# Fitting a helical minibinder to a DUF1549 protein

How does a small protein cover greasy and aromatic side chains while satisfying the charges and backbone groups scattered among them? That is the problem posed by this site on a DUF1549 domain-containing protein from Oscillatoriales.

Target sequence: MRILLGGLLASFVLWAFPAWGQISDSQVVALVEALRLVTSNSSGRDDGLESAWNIKPANIRRWSRLCLGEELTPEQFNLDRMKAQNILVCVMEDVLRTEYPLSGNDEEIAVRRAAAWWVSGDANLYDRGEFRHYTQQVLELYQNLRAQPSDFLPNRTAKTVK

Starting minibinder, 69 residues: MKLTKRQKEFRKNLKEISDLRKKYPSEENQKIYDMAIVLLINDYIQEGEPLKSLRKIYKEFKKEEYGEE

Folding the sequences together gives this model.
């Protein structure tokens, strides 16, 4: 949930505030992909499916309605990587926007807090016990993804074959 | 102290990971087991188990299995 502050303050801050407080698309996409890779690399439950996010069916329905305006079944979510990624980008953008100020505007801590929330529902666990290693791994993958410019969305110039 | 059926299953899965940890105790593998524990907890959270309950069960499991706090 993003809220722009209105009034005179918003007028002057428009030139700088979006750059200071706004989470970029590349940050969110990198986090979402890092969450997927951590699951794939560390779990024996990887089915080889493209949408290996391990999301509860109820959340698939709720988040798809919220983020896409349409309800997906678990099967549709698992088969359509682009819709799955768009849903998770929508969800994790809101999470990062929440966690960034709670981290003292420290990107590394914000990412680790978001990862802790993702896996446990409690961002404050980001540096506790086994969760510390999980969030550190997510951060490392996130940083690698941020360092490698890539198109996470297929750049399909569809050559229609009719 | 009574565990539900799902919580007993969770504890059984903890035991399976613990047996692997004992069989392959290298330092590099410890990170793999820690990740497996986190992902197991996540699986049960997504099925509706409260985080506090899972953490309590895991803490008690560690005490029984390793003498940890």
């Amino acid at each position: 949930m993003r809220i722009l502050l209105g009034g005179l303050l918003a007028s002057f801050v428009l030139w700088a505030f979006p750059a200071w407080g706004q989470i970029s698309d590349s940050q969110v996409v990198a986090l979402v992909e890092a969450l997927r890779l951590v699951t794939s690399n560390s779990s024996g439950r990887d089915d080889g499916l493209e949408s290996a996010w391990n999301i509860k069916p109820a959340n698939i329905r709720r988040w798809s309605r919220l983020c896409l305006g349409e309800e997906l079944t678990p099967e549709q979510f698992n088969l359509d990587r682009m819709k799955a990624q768009n849903i998770l980008v929508c969800v994790m953008e809101d999470v990062l926007r929440t966690e960034y100020p709670l981290s003292g505007n420290d990107e590394e801590i914000a990412v680790r807090r978001a990862a802790a929330w993702w896996v446990s529902g409690d961002a404050n666990l980001y540096d506790r016990g086994e969760f510390r290693h999980y969030t550190q791994q997510v951060l490392e993958l996130y940083q690698n993804l941020r360092a490698q410019p890539s198109d996470f969305l297929p750049n399909r110039t569809a050559k229609t074959v009719k | 102290m009574k565990l539900t059926k799902r919580q007993k299953e969770f504890r059984k899965n903890l035991k399976e990971i613990s047996d692997l940890r004992k069989k392959y105790p290298s330092e590099e593998n410890q990170k793999i087991y820690d990740m497996a524990i986190v992902l197991l907890i996540n699986d049960y959270i997504q099925e509706g188990e409260p985080l506090k309950s899972l953490r309590k069960i895991y803490k008690e499991f560690k005490k029984e299995e390793y003498g940890e706090e």

Every structure and outcome here comes from computation rather than measurement. Edits always refer to the binder, and each variant is compared with the baseline, the best design so far.

## 1. Q30D and L39K

What is the predicted binding outcome of Q30D with L39K?

Result: A large reduction, so the baseline stays.

Both sit in helix 2, where Q30 has no steady target contact and L39 only grazes target T39, S42, S43, V119 and Y134. The variant cannot be placed reliably on the target, and these sparse contacts do not explain why.

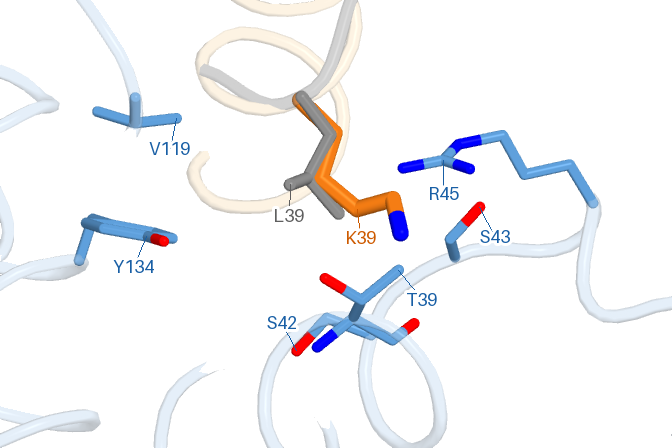
L39K is overlaid on the earlier pose, with the old side chain gray, the new one orange, and target residues including T39, S42 and Y134 blue. Dashes in these pictures mark polar contacts in a single prediction; only those that persist from model to model count as bonds in the text.

## 2. M35S and K62H

M35S with K62H: keep or toss?

Result: Toss; predicted binding worsens sharply.

M35 in helix 2 rests against target S42, Y134 and Q137, while K62 in helix 3 forms a salt bridge with target E130. Serine lacks methionine's reach and histidine is mostly uncharged, so either could explain why no clear binding arrangement emerges.

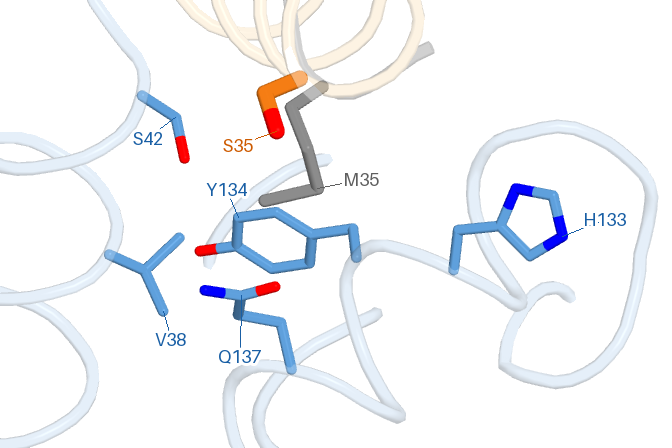
M35S is overlaid on the earlier pose near target S42, Y134 and Q137.

## 3. I37N and I45V

Is the I37N, I45V variant a weaker or stronger partner?

Result: Far weaker, by prediction, and it is dropped.

In helix 2, I37 brushes target E130 and I45 leans on target S120. The variant's placement is uncertain. Polar asparagine at position 37 may disturb the binder's own packing, but neither edit is tested alone.

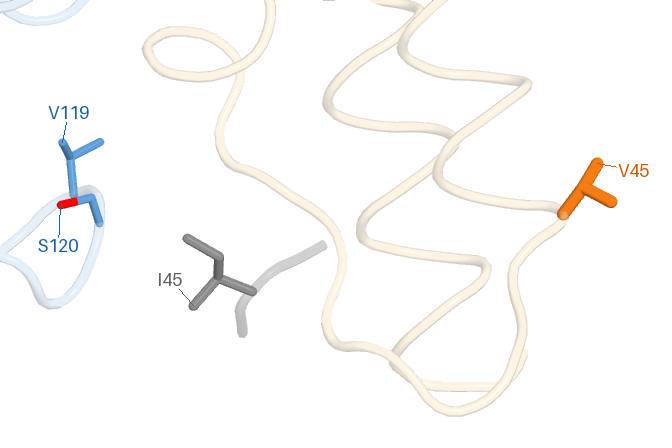
I45V is overlaid on the earlier pose beside target V119 and S120.

## 4. D34Y and Q46T

Which bin fits D34Y with Q46T: stronger, weaker or unchanged?

Result: A much weaker predicted binder, so the baseline holds.

Along helix 2, D34 hydrogen-bonds to target H133 despite sitting near the like-charged target E130, and Q46 bonds to the backbone of target N54 and K56. The variant finds no dependable fit. Tyrosine may be too bulky, or threonine too short.

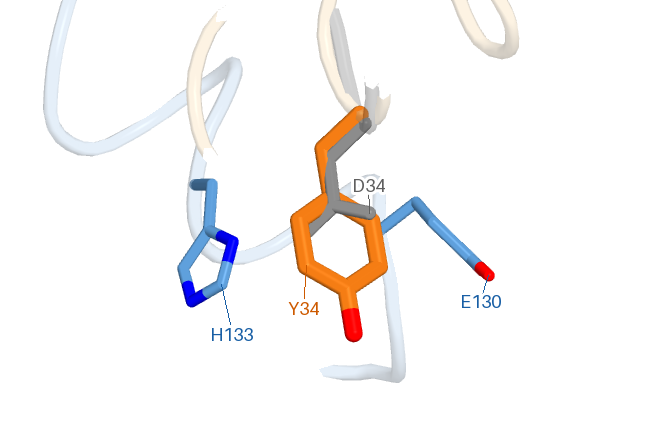
D34Y is overlaid on the earlier pose near target E130 and H133.

## 5. L51R and K62T

Is L51R with K62T predicted to improve on the baseline?

Result: No, it is a long step backward and is set aside.

These helix 3 edits put a charge where L51 meets target S120 and remove the charge that pairs with target E130. Either could contribute, though the modelled complex is too uncertain to show new contacts.

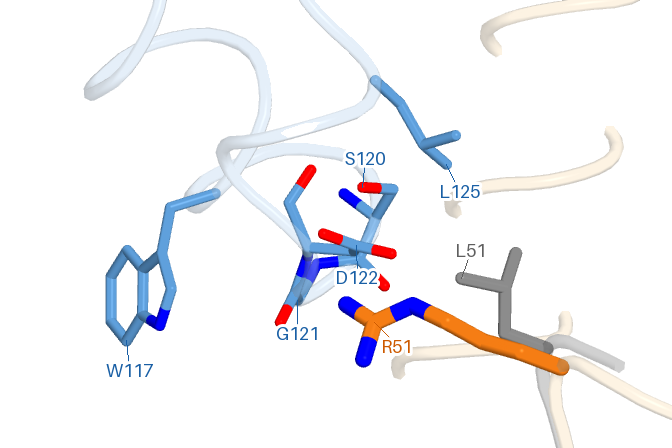
L51R is overlaid on the earlier pose near target S120, D122 and L125.

## 6. Q46D and L51E

What happens to predicted binding with Q46D and L51E?

Result: A steep reduction; neither edit is kept.

No trustworthy placement emerges. Aspartate is shorter than Q46 and has no amide to offer the backbone of target N54 and K56. Glutamate at position 51 may also pay a price for shedding water against target S120.

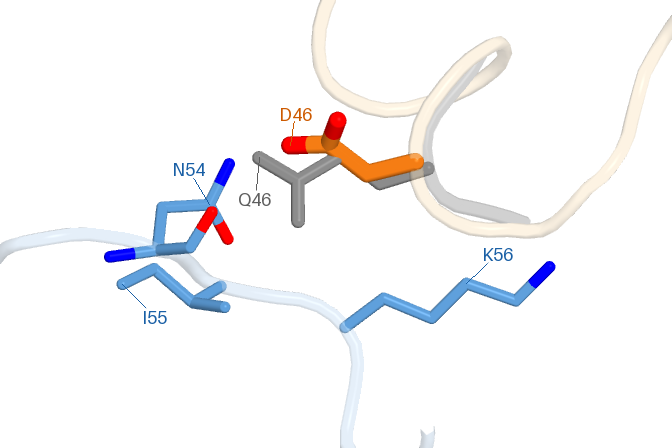
Q46D is overlaid on the earlier pose beside target N54, I55 and K56.

## 7. V38W, I45N, G48E and L51H

V38W, I45N, G48E and L51H together: keep or toss?

Result: Toss; modelled binding is far worse.

Binder V38 nestles among target V119, E130, F131 and Y134. I45 and L51 touch target S120, while the loop residue G48 has no steady partner. Tryptophan plausibly overfills valine's space, but with four edits and no reliable complex, that remains an inference.

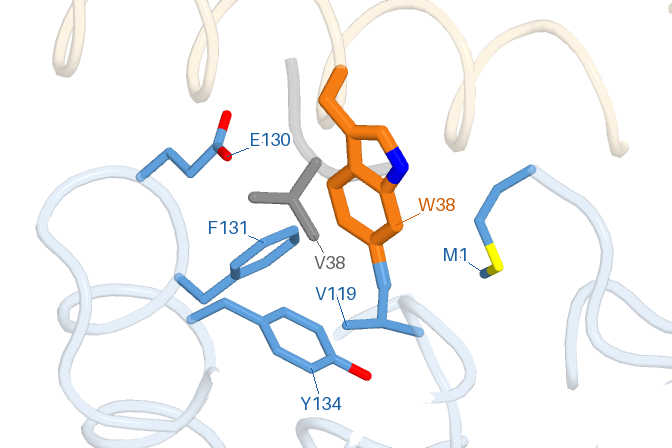
V38W is shown with target V119, E130, F131 and Y134.

## 8. M35S, L39Y, N42K and E47S

Do M35S, L39Y, N42K and E47S make a weaker or stronger partner?

Result: Much weaker, the prediction suggests, so the baseline remains.

All lie in helix 2, where L39 and E47 touch the target only lightly. Losing M35's bulk, or the N42 amide that bonds to the backbone of target V119, may be why the variant has no settled position.

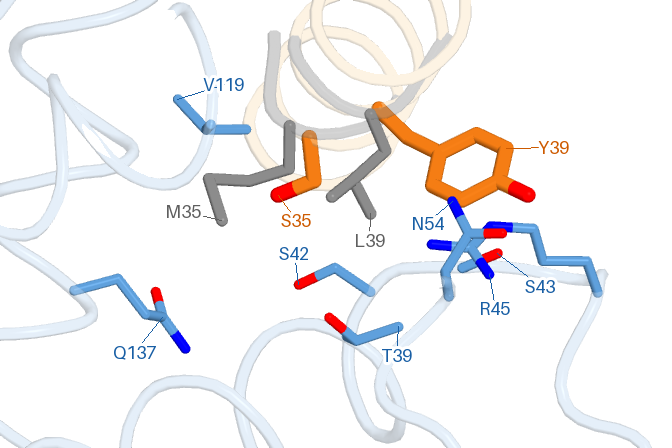
M35S and L39Y are overlaid on the earlier pose near target S42, V119 and Q137.

## 9. M35N, I41W, D43K and Q46N

Where do M35N, I41W, D43K and Q46N together belong: stronger, weaker or unchanged?

Result: Far weaker in predicted binding, and the set is discarded.

In the baseline, M35 and I41 lie against target Y134 and F131 respectively, D43 pairs with target R45, and Q46 reaches the target backbone. Changing size or charge all along helix 2 leaves no credible placement and no identifiable culprit.

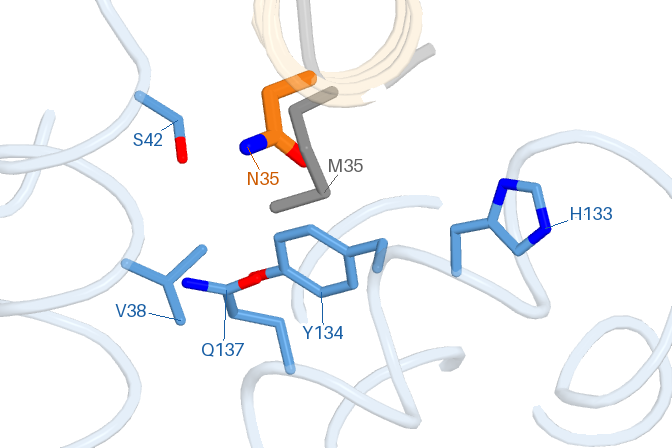
M35N is overlaid on the earlier pose near target S42, Y134 and Q137.

## 10. V38I, N42A, D43E and E47T

Would you expect V38I, N42A, D43E and E47T to improve on the baseline?

Result: No, predicted binding falls a long way, and the baseline stands.

The variant's position on the target is unresolved. V38I and D43E each add just one carbon, though that can matter in a close fit. N42A removes the group bonding to target V119, while E47T alters only a glancing contact with target K56.

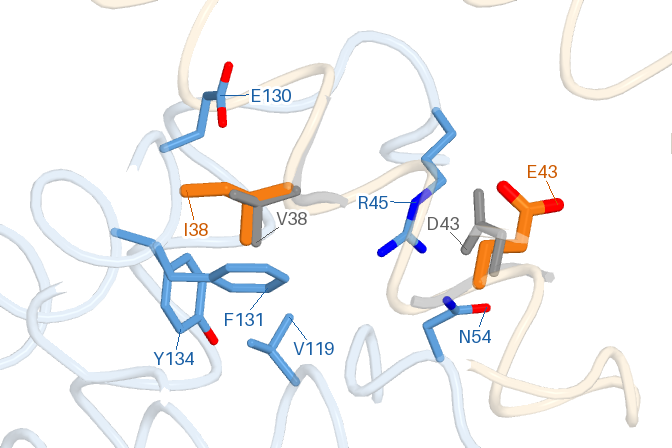
V38I and D43E are overlaid on the earlier pose near target R45, V119 and F131.

## 11. N13K, L39K, D43K and Y58L

What is the predicted outcome of N13K, L39K, D43K and Y58L?

Result: An improvement, and all four enter the baseline.

K39 now hydrogen-bonds to the backbone of target V38, and D34 settles against target H133. Position 13, in helix 1, still makes no steady contact. K43 gives up the bonds to target R45 and N54, and L58 loses tyrosine's hydrogen bond to target E130, so those interactions appear dispensable here.

The new backbone bond may help, but L39K also appears in variant 1, and D43K in variant 9. The accompanying edits evidently matter.

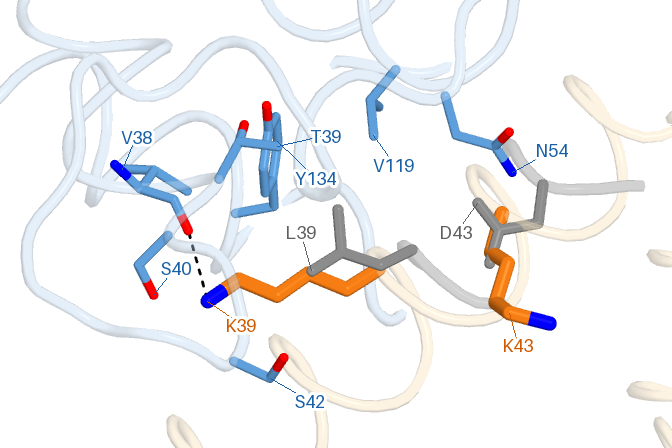
L39K and D43K are shown with target V38, S42 and N54.

## 12. D34T and R55D

D34T with R55D: keep or toss?

Result: Toss; predicted binding drops heavily.

D34 bonds to target H133, and R55 in helix 3 lies against target L125. The variant has no convincing placement. Threonine may miss the histidine, while a short, charged aspartate seems a poor neighbor for leucine.

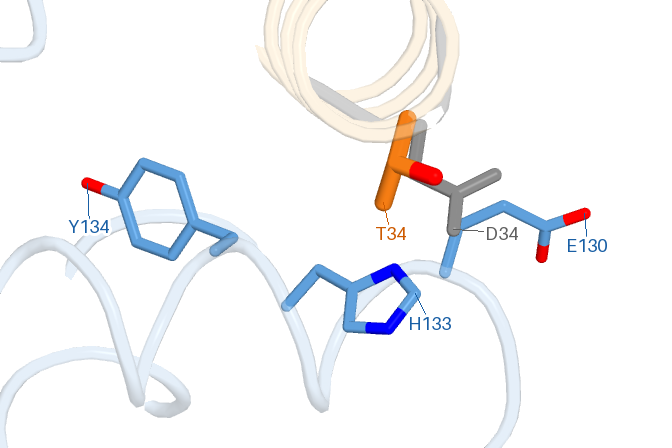
D34T is overlaid on the earlier pose near target E130, H133 and Y134.

## 13. I37V and I45N

Is the I37V, I45N variant a weaker or stronger partner?

Result: Stronger, by prediction, and it becomes the baseline.

V37 keeps contact with target E130, while N45 leaves target S120 and skims target K56. Helix 3 gains contacts: L51 with target V119, R55 with the backbone of target S120, and K62 with target E130. Meanwhile, N42 loses its hold on target V119, and Q46 its backbone bond to target K56.

This suggests a small reseating of the binder. Unlike variant 3, this one keeps position 37 nonpolar, and it shows that I45N, also in variant 7, can be tolerated.

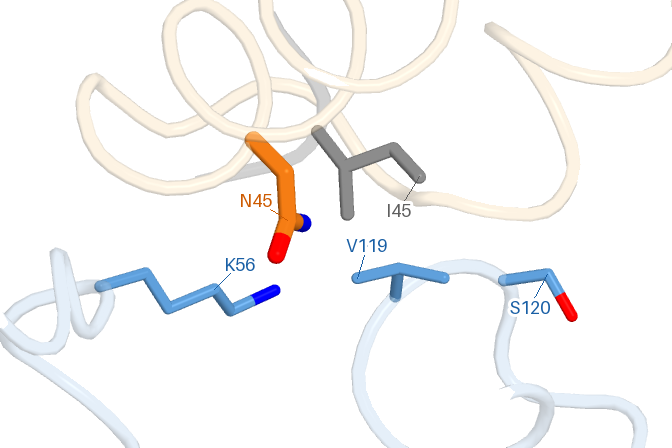
I45N is shown with target K56, V119 and S120.

## 14. S53T and R55L

Which bin takes S53T with R55L: stronger, weaker or unchanged?

Result: A stronger predicted binder; both edits are carried forward.

In helix 3, L55 trades arginine's backbone bond to target S120 for packing against target L125 and F131. K39 and N42 recover their backbone bonds to target V38 and V119, while Q46, L51 and K62 lose some packing. Position 53 has no steady contact before or after, so leucine's hydrophobic match is a plausible, though unisolated, explanation.

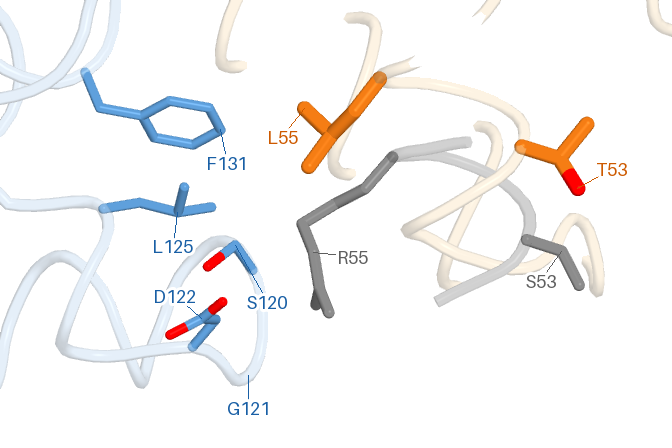
R55L and S53T are shown with target S120, L125 and F131.

## 15. D34K and N42I

Is D34K with N42I predicted to beat the baseline?

Result: No, it falls far behind and is dropped.

Lysine could relieve the repulsion between D34 and target E130, and isoleucine could suit target V119. Yet no reliable complex emerges. The hydrogen bonds from D34 to target H133 and from N42 to the target V119 backbone may matter more than simple matching of charge or greasiness.

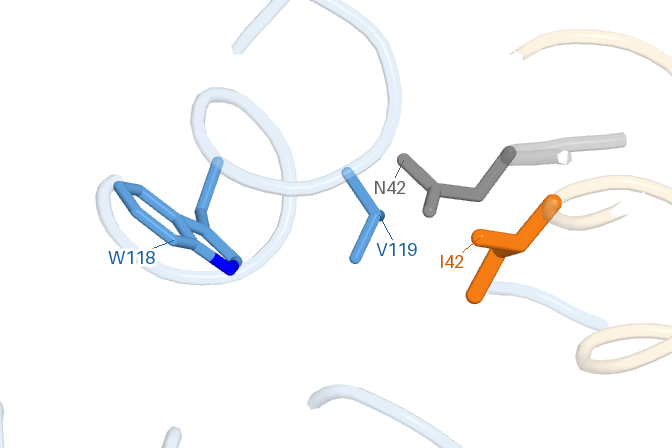
N42I is shown with target W118 and V119.

## 16. N45Q and Q46E

What do N45Q and Q46E do to predicted binding?

Result: They reduce it, so the baseline stays.

Where N45 scarcely reaches the target, Q45 touches target S120 and bonds to its backbone. E46 rests against target K56 but lacks the backbone bond that Q46 makes in this baseline. That loss may outweigh the gain, although variant 13 improves without the bond, so the added charge may also matter.

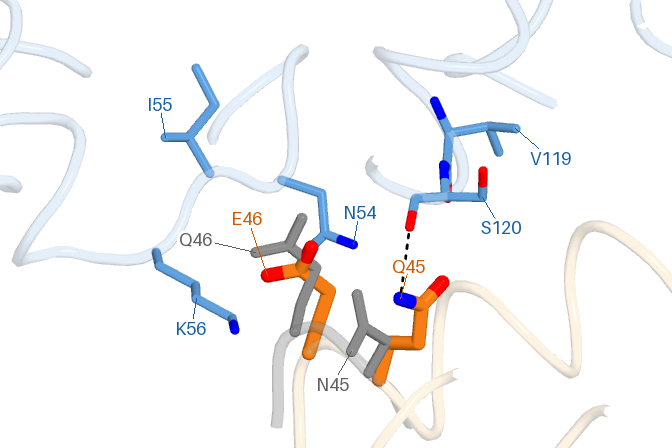
Q46E and N45Q are shown with target N54, K56 and S120.

## What does this target want?

The best design is variant 14, predicted to bind far better than the start, with a confidently modelled interface. It carries N13K, I37V, L39K, D43K, I45N, S53T, R55L and Y58L.

Final sequence: MKLTKRQKEFRKKLKEISDLRKKYPSEENQKIYDMAVVKLINKYNQEGEPLKTLLKILKEFKKEEYGEE

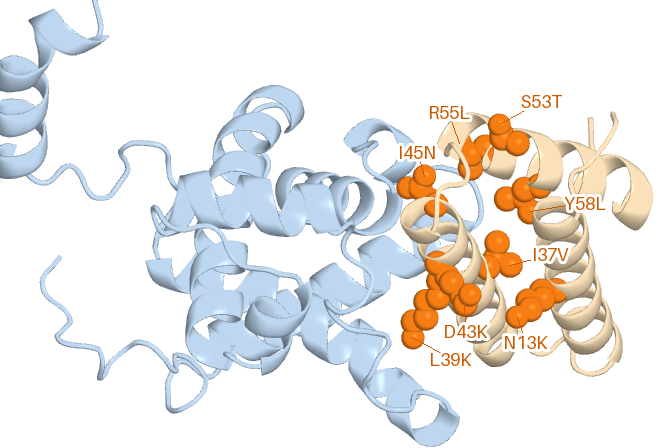
The final complex shows the target in pale blue and the binder in pale orange, with side chains that differ from the start as orange spheres.

The predictions favor a nonpolar center of moderately sized side chains. Binder M35 lies against target V38, Y134 and Q137, and binder V38 fits among target V119, F131 and Y134. I41 and L55 cover target F131, with L55 also reaching target L125. Alongside them, V37 meets target E130 and L51 meets target S120.

Around that center, they favor well-placed polar groups: D34 for target H133, K39 for target S42 and the target V38 backbone, the N42 and Q46 amides for the backbone of target V119 and K56, and positive K62 for target E130.

They disfavor variants that shorten M35, enlarge binder V38, make position 51 polar or charged, or replace D34, N42, Q46 or K62. Because every variant combines edits, each of these preferences is an inference about a side chain in the company of others.